Student: The target is a DUF424 domain-containing protein from Methanocella: MMCVYLKVYNVGEEVLVAVCDEGLLGKEFSEGEVHLKVSMAFYGDESADYDEVVSALQDATIANLVGEQSVACAVENGFADASDVIYIEGVPHVQMVCM

The starting nanobody, numbered sequentially along its chain, is: EVQLVESGGGVVQPGGSLRLSCAASGFNSLDYVDHWVRQAPGKGPEWVSSITAFGTLILYADSVKGRFTISRDNSKNTLYLQMNSLRPEDTALYYCARTDHRGLFVRPRLGDLDYSSQGTLVTVSS

Predicted complex (target, then binder):
Amino acid sequence: MMCVYLKVYNVGEEVLVAVCDEGLLGKEFSEGEVHLKVSMAFYGDESADYDEVVSALQDATIANLVGEQSVACAVENGFADASDVIYIEGVPHVQMVCM
Amino acid sequence: EVQLVESGGGVVQPGGSLRLSCAASGFNSLDYVDHWVRQAPGKGPEWVSSITAFGTLILYADSVKGRFTISRDNSKNTLYLQMNSLRPEDTALYYCARTDHRGLFVRPRLGDLDYSSQGTLVTVSS
Repeated sequence: MMCVYLKVYNVGEEVLVAVCDEGLLGKEFSEGEVHLKVSMAFYGDESADYDEVVSALQDATIANLVGEQSVACAVENGFADASDVIYIEGVPHVQMVCM
Repeated sequence: EVQLVESGGGVVQPGGSLRLSCAASGFNSLDYVDHWVRQAPGKGPEWVSSITAFGTLILYADSVKGRFTISRDNSKNTLYLQMNSLRPEDTALYYCARTDHRGLFVRPRLGDLDYSSQGTLVTVSS
């Protein structure tokens, strides 16, 4: 069972897909120069299952994912490379542009 | 076309505060990462801080961490830098800049800034 929030933005020609693990919403993490904010305004509070996330990522031009479940979904399905994932206080985060 | 117009500079005593603003016009804010850069008299440019389009990832140079706060208001297409506990070494020309969000997940290379403003002078002196 996947516990994530999913929000899709359509702005001009861009389709931005934002995904975060439910437990992370509203939290902030810091390590070195980097600060990660899991903003409720950006990630939203609408739950999604695995298939909904995969379907949204297939249509995305930009994706922003935070958390173990969210990032794992993207990596497992080939939307992101594990080597592109950054970690802030152990929290994985990846942002990608699909061409 | 795209314009970046900054404001908020001035003269302030050590320990004081200033808030810089940078108004952008002519493009969709989702396409860019915003930056503050400063250049002290007689020195090269120094990266200060960066923020992604929705503020999910924020970076600070060690020299300003804990004293400066970057933010952006996408409804006004405006970038901010709140500068607290200012020191004489913060004296510099401060300018805002933008880079394409593609391929940028860490602090920017200063040679790769797509747009930059003219700058506003901040002087910290007693």

Tutor: All structures and binding effects here are predictions from modelled interfaces, not measurements.

Student: Is F105L an upgrade over the starting design for binding?

Tutor: No, it's a predicted sideways move. The binder's F105 has no steady partner, while leucine rests against target I86. Binder H101 also gains contact with target Q95 and V97, but without net benefit. The starting design remains the parent sequence.

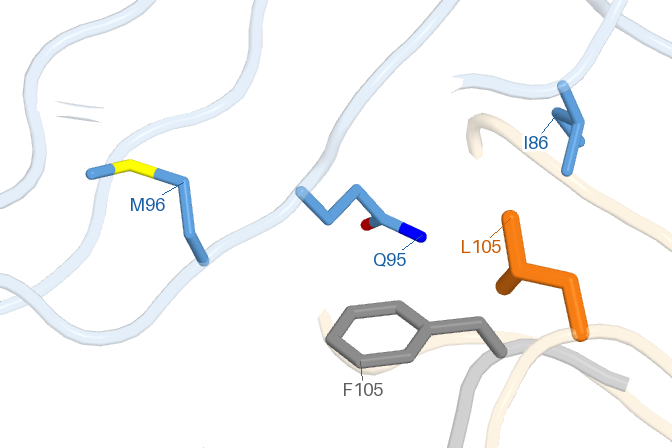
F105L near target I86, Q95 and M96, with the old side chain gray, the new one orange and target residues blue. These views use one predicted model apiece and draw its polar contacts as dashes; some don't hold up in repeat predictions, and the text doesn't count them.

Student: Consider D31R. Does it raise, lower, or preserve binding?

Tutor: It raises predicted binding. The binder's D31 puts a negative charge close to target E14, which is also negative. Arginine lies against that glutamate and forms a salt bridge, so repulsion probably gives way to attraction. Binder F105 also settles against target I86 and V94. D31R joins the parent sequence.

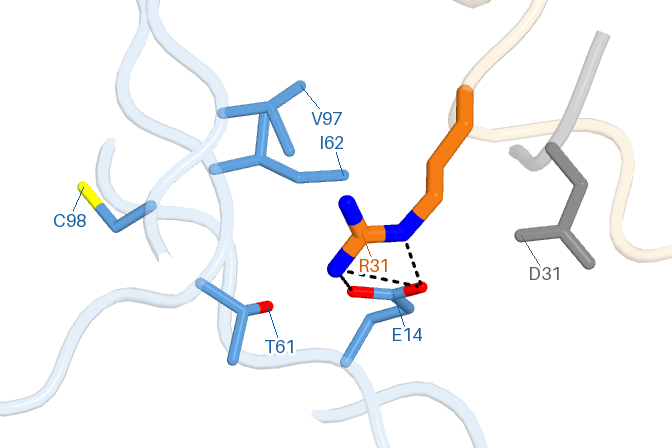
D31R with target E14, T61, I62, V97 and C98.

Student: How does R31N change affinity for the target?

Tutor: It is predicted to lower it. Asparagine touches target I62, but this short, neutral side chain gives up the salt bridge to E14. Simply avoiding a negative charge seems less useful than supplying a positive one, so R31 stays.

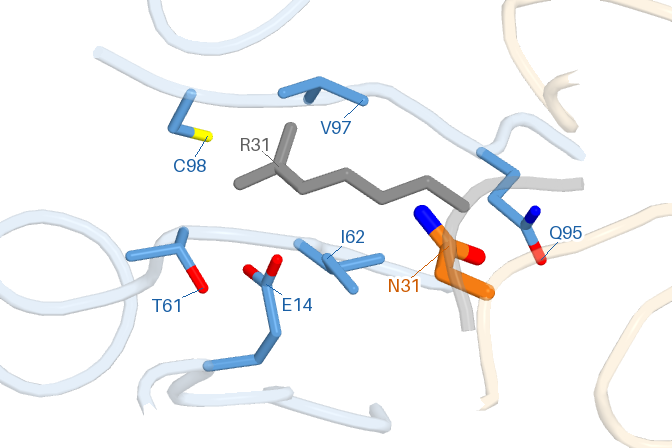
R31N with target E14, T61 and I62.

Student: Any binding penalty from L30T together with L57R?

Tutor: Yes, a large predicted penalty. In the parent sequence, L30 touches target V11, and L57 nestles among target V34, L36 and I86. This design cannot be placed reliably on the target, so its contacts are unknown. Burying arginine in a nonpolar patch could be costly, but the two substitutions aren't separated.

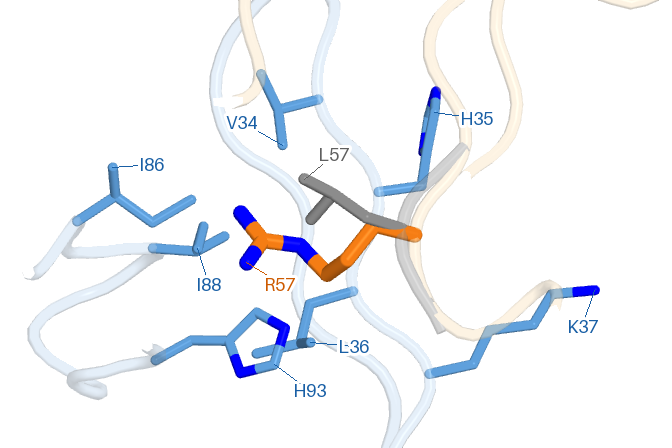
L57R laid onto the earlier design's pose, near target V34, L36 and I86.

Student: State how R107V alters the interaction between binder and target.

Tutor: The modelled interaction is diminished. The binder's R107 forms a salt bridge with target E33, which the short, uncharged valine only grazes. Losing that charge pair is the likely cost.

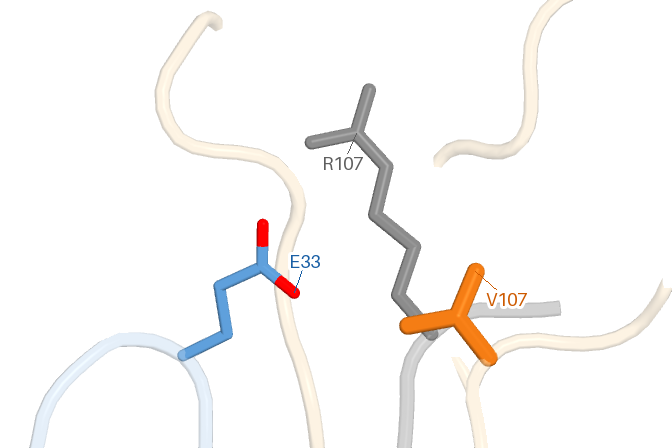
R107V beside target E33.

Student: Is L57T an upgrade over the parent sequence?

Tutor: No, it's a predicted downgrade. Leucine fits against target V34, L36 and I86, whereas threonine only skims V34, H35, L36 and H93. A smaller, more polar side chain probably leaves this hydrophobic patch poorly filled.

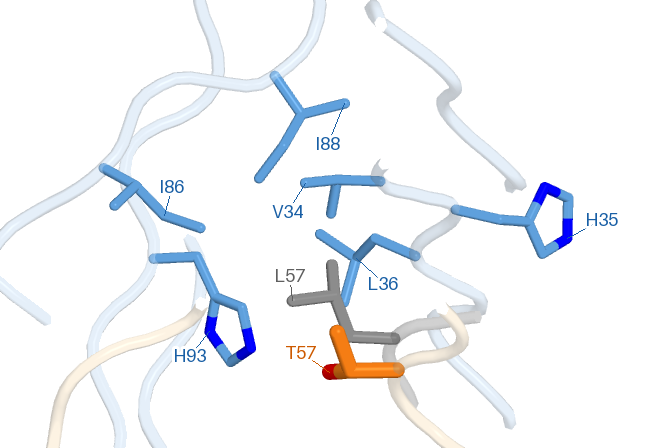
L57T among target V34, H35, L36, I86 and H93.

Student: Consider I58S. Does it raise, lower, or preserve binding?

Tutor: It preserves it in the prediction. Serine loses isoleucine's contact with target K37 but keeps the hydrogen bond to target H35. That bond joins the two backbones, which may explain why the side chain matters little. The parent sequence is unchanged.

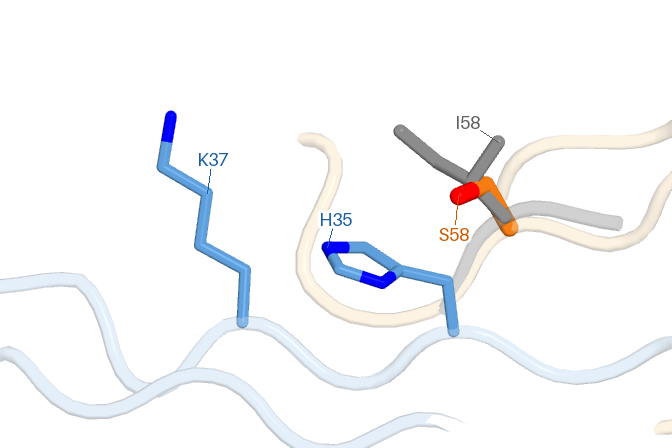
I58S beside target H35 and K37.

Student: How does pairing R31Y with R102P change affinity?

Tutor: It is expected to lower it. Tyrosine touches target I62 but gives up the salt bridge to E14. Proline meets target V97, where the binder's R102 has no steady contact. The missing bridge echoes R31N, though proline's constraint on the loop could also contribute.

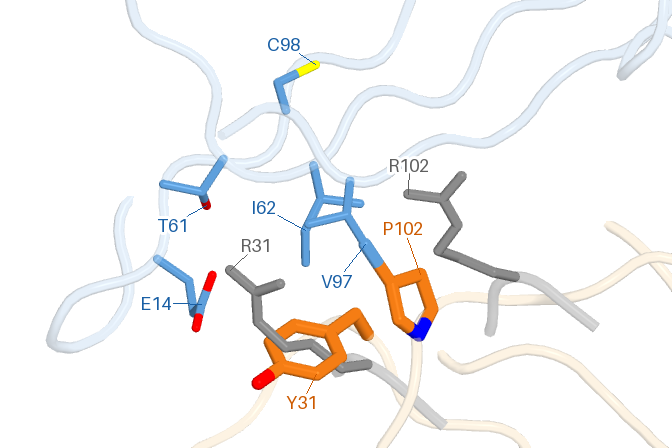
R31Y and R102P with target E14, I62 and V97.

Student: Any binding penalty from L30R?

Tutor: Yes, a penalty is predicted. Both side chains touch target V11, but arginine brings a charge to a nonpolar neighbor, which plausibly suits it less well. Binder F105 also loses contact with target V94 and Q95.

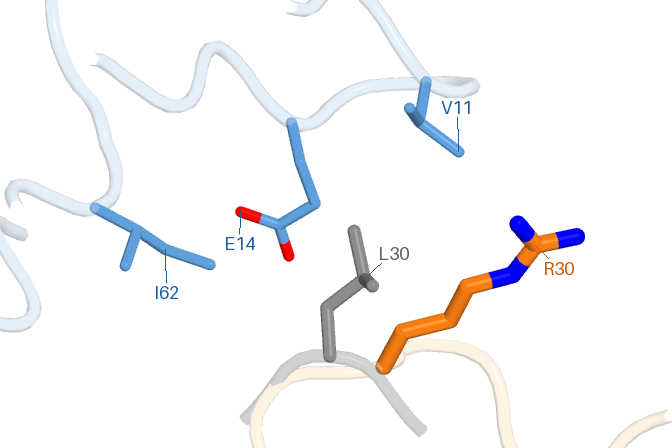
L30R with target V11, E14 and I62.

Student: State how I58N alters the interaction.

Tutor: It leaves the computed interaction about the same. Like serine, asparagine keeps the backbone hydrogen bond to target H35 and lets go of K37, again suggesting a tolerant position. The substitution is not carried forward.

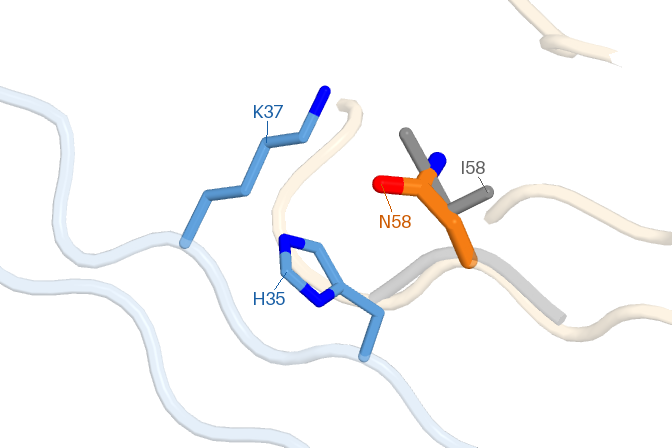
I58N beside target H35 and K37.

Student: Is L59H an upgrade for binding?

Tutor: No, it's modelled as a downgrade. Leucine lies against target E33 and V34, while histidine keeps only V34. Binder T56 also loses its hydrogen bond to target N64. The polar ring may be a poorer partner for valine, or the cost may lie in that lost bond.

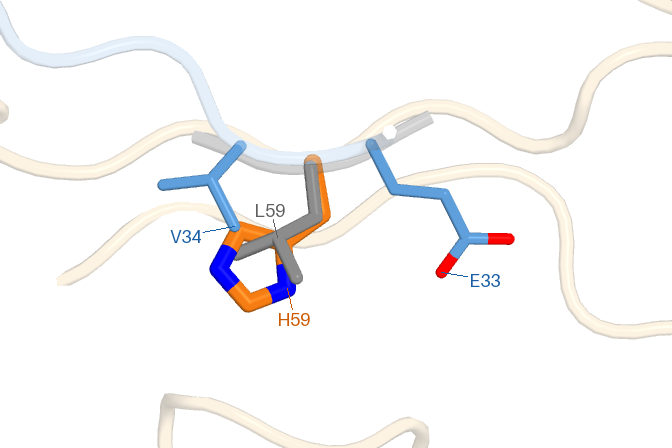
L59H beside target E33 and V34.

Student: Consider F105L again, now with R31 present. What happens to binding?

Tutor: Predicted binding is preserved. Here phenylalanine touches target I86, H93, V94 and Q95, while leucine merely brushes I86. The binder's neighboring L104 picks up I86 and V94, perhaps compensating. The parent sequence keeps F105.

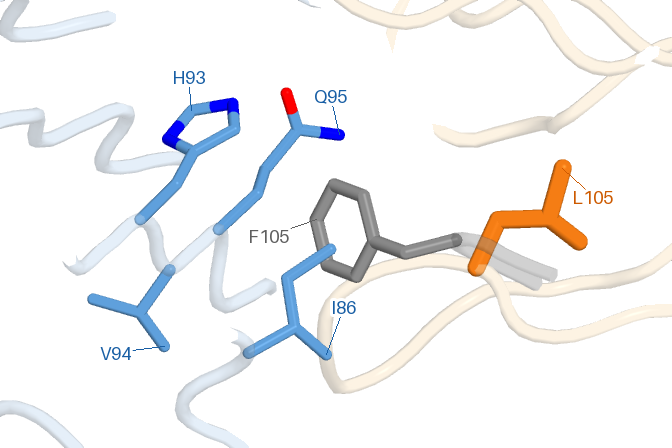
F105L with target I86, H93, V94 and Q95.

Student: How do R31D and H101P together change affinity?

Tutor: They lower predicted affinity sharply. Aspartate touches target I62 but cannot form the salt bridge to E14. The binder's H101 rests on target V97, whereas proline makes only glancing contact with Q95 and V97. Aspartate has already fared worse than arginine at 31, so it probably explains some of the drop; proline's share is unknown.

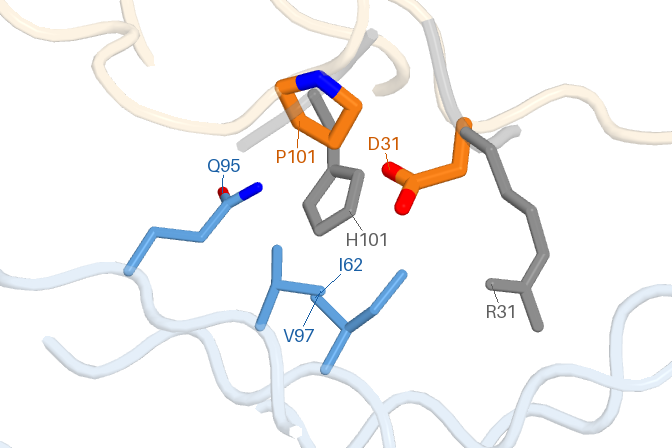
R31D and H101P near target I62, Q95 and V97, with the old binder laid onto the new pose.

Student: Any binding penalty from T52D?

Tutor: None; it's a large predicted bonus. The binder's T52 has no steady partner, while aspartate hydrogen-bonds to target Q95, whose amide is a suitable donor for a carboxylate. Binder L30 and F54 also reach target I62, and F54 meets Q95, although T56 loses its packing against target F42 and Y43. The new bond may help seat this region. T52D enters the parent sequence.

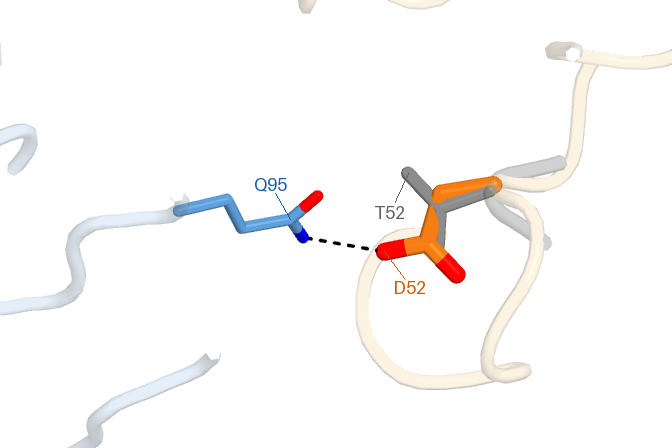
T52D beside target Q95.

Student: State how F54K alters the interaction.

Tutor: The predicted interaction is greatly diminished. The binder's F54 sits among target L16, F42, I62 and Q95, a mostly hydrophobic pocket. With lysine, no dependable bound arrangement emerges. Presumably the pocket needs the ring's packing and accommodates a charge poorly.

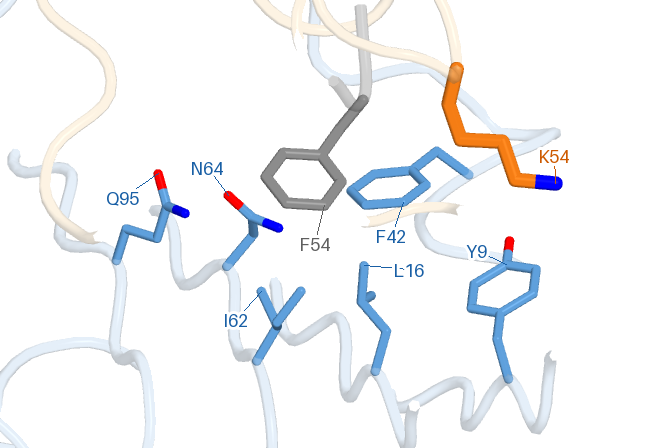
F54K with target L16, F42, I62 and Q95.

Student: Is T56F an upgrade over the parent sequence?

Tutor: No, it's a steep predicted downgrade. Threonine hydrogen-bonds to target Y43 and N64. Phenylalanine keeps the backbone bond to target K37 and touches L36, K37, V38, Y43, V66 and H93, but has no hydroxyl. Broader contact apparently cannot repay the lost polar bonds, and the ring may crowd the site.

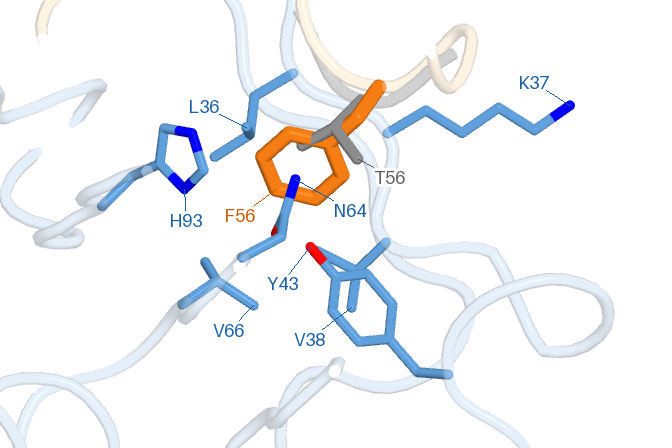
T56F among target L36, K37, Y43, N64 and H93.

Student: Consider D52N with H101N. Do they raise, lower, or preserve binding?

Tutor: They lower computed binding. N52 still hydrogen-bonds to target Q95. The binder's H101 bonds to Q95 and lies against it and V97, but N101 scarcely reaches either. That looser fit could explain the result, as could removing the charge at 52; this design cannot distinguish them.

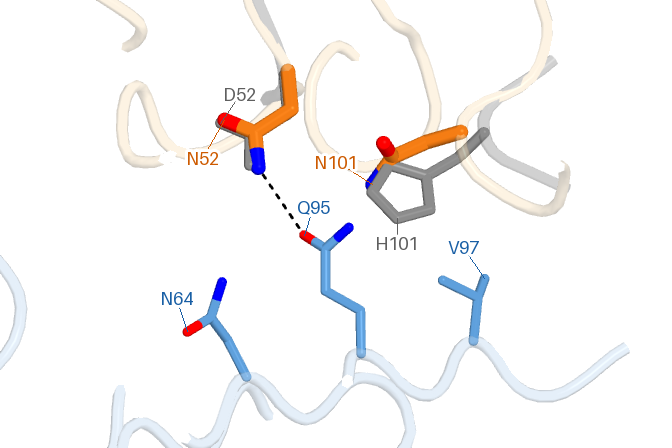
D52N and H101N with target N64, Q95 and V97.

Student: How does combining I58S and L59F change affinity?

Tutor: It is predicted to raise it. S58 keeps the backbone bond to target H35, and F59 leans on V34 without leucine's E33 contact. Binder R31 also gains hydrogen bonds to the backbone of target T61 and V97. Since I58S alone is neutral in an earlier parent sequence, the larger nonpolar ring is the likelier contributor, though it isn't tested alone. Both substitutions are carried forward.

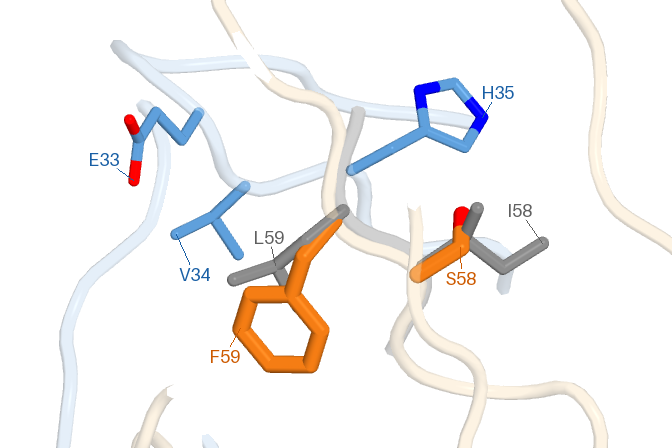
I58S and L59F with target E33, V34 and H35.

Student: Any binding penalty from F54Y?

Tutor: None is predicted, and no bonus either. Tyrosine keeps the ring's contacts with target L16, F42 and Q95, though not I62. The pocket seems to accept either aromatic side chain, and F54 stays.

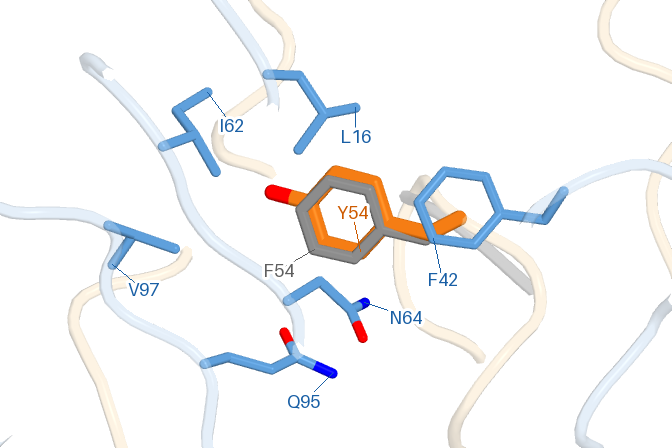
F54Y with target L16, F42, I62 and Q95.

Student: Which design ranks best overall?

Tutor: The one carrying D31R, T52D, I58S and L59F. It has a confidently modelled interface and is predicted to bind far better than the start: EVQLVESGGGVVQPGGSLRLSCAASGFNSLRYVDHWVRQAPGKGPEWVSSIDAFGTLSFYADSVKGRFTISRDNSKNTLYLQMNSLRPEDTALYYCARTDHRGLFVRPRLGDLDYSSQGTLVTVSS

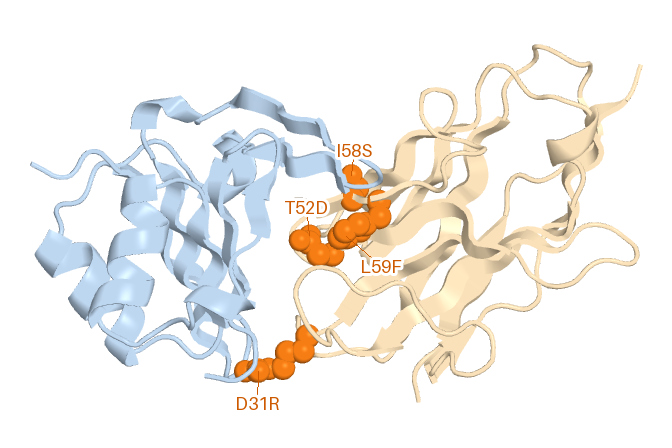
The final complex, with the target pale blue, the binder pale orange and side chains that differ from the start as orange spheres.

Student: What does this target want from a binder?

Tutor: The predictions favor backbone pairing of binder positions 56, 58 and 60 with target K37, H35 and E33, supported by hydrophobic side chains. That means an aromatic ring at 54 against target L16 and F42, leucine at 57 by L36 and I86, leucine at 30 by V11, and a nonpolar residue such as phenylalanine at 59 on V34.

They also favor arginines at binder positions 31 and 107, facing target E14 and E33. Binder D52 and H101 hydrogen-bond to target Q95, and the small hydroxyl-bearing T56 suits target Y43 and N64. Binder positions 58 and 105 tolerate the substitutions tried.

They disfavor positive charges at the hydrophobic positions, polar replacements at 57 or 59, a bulky ring at 56, and giving up either salt bridge.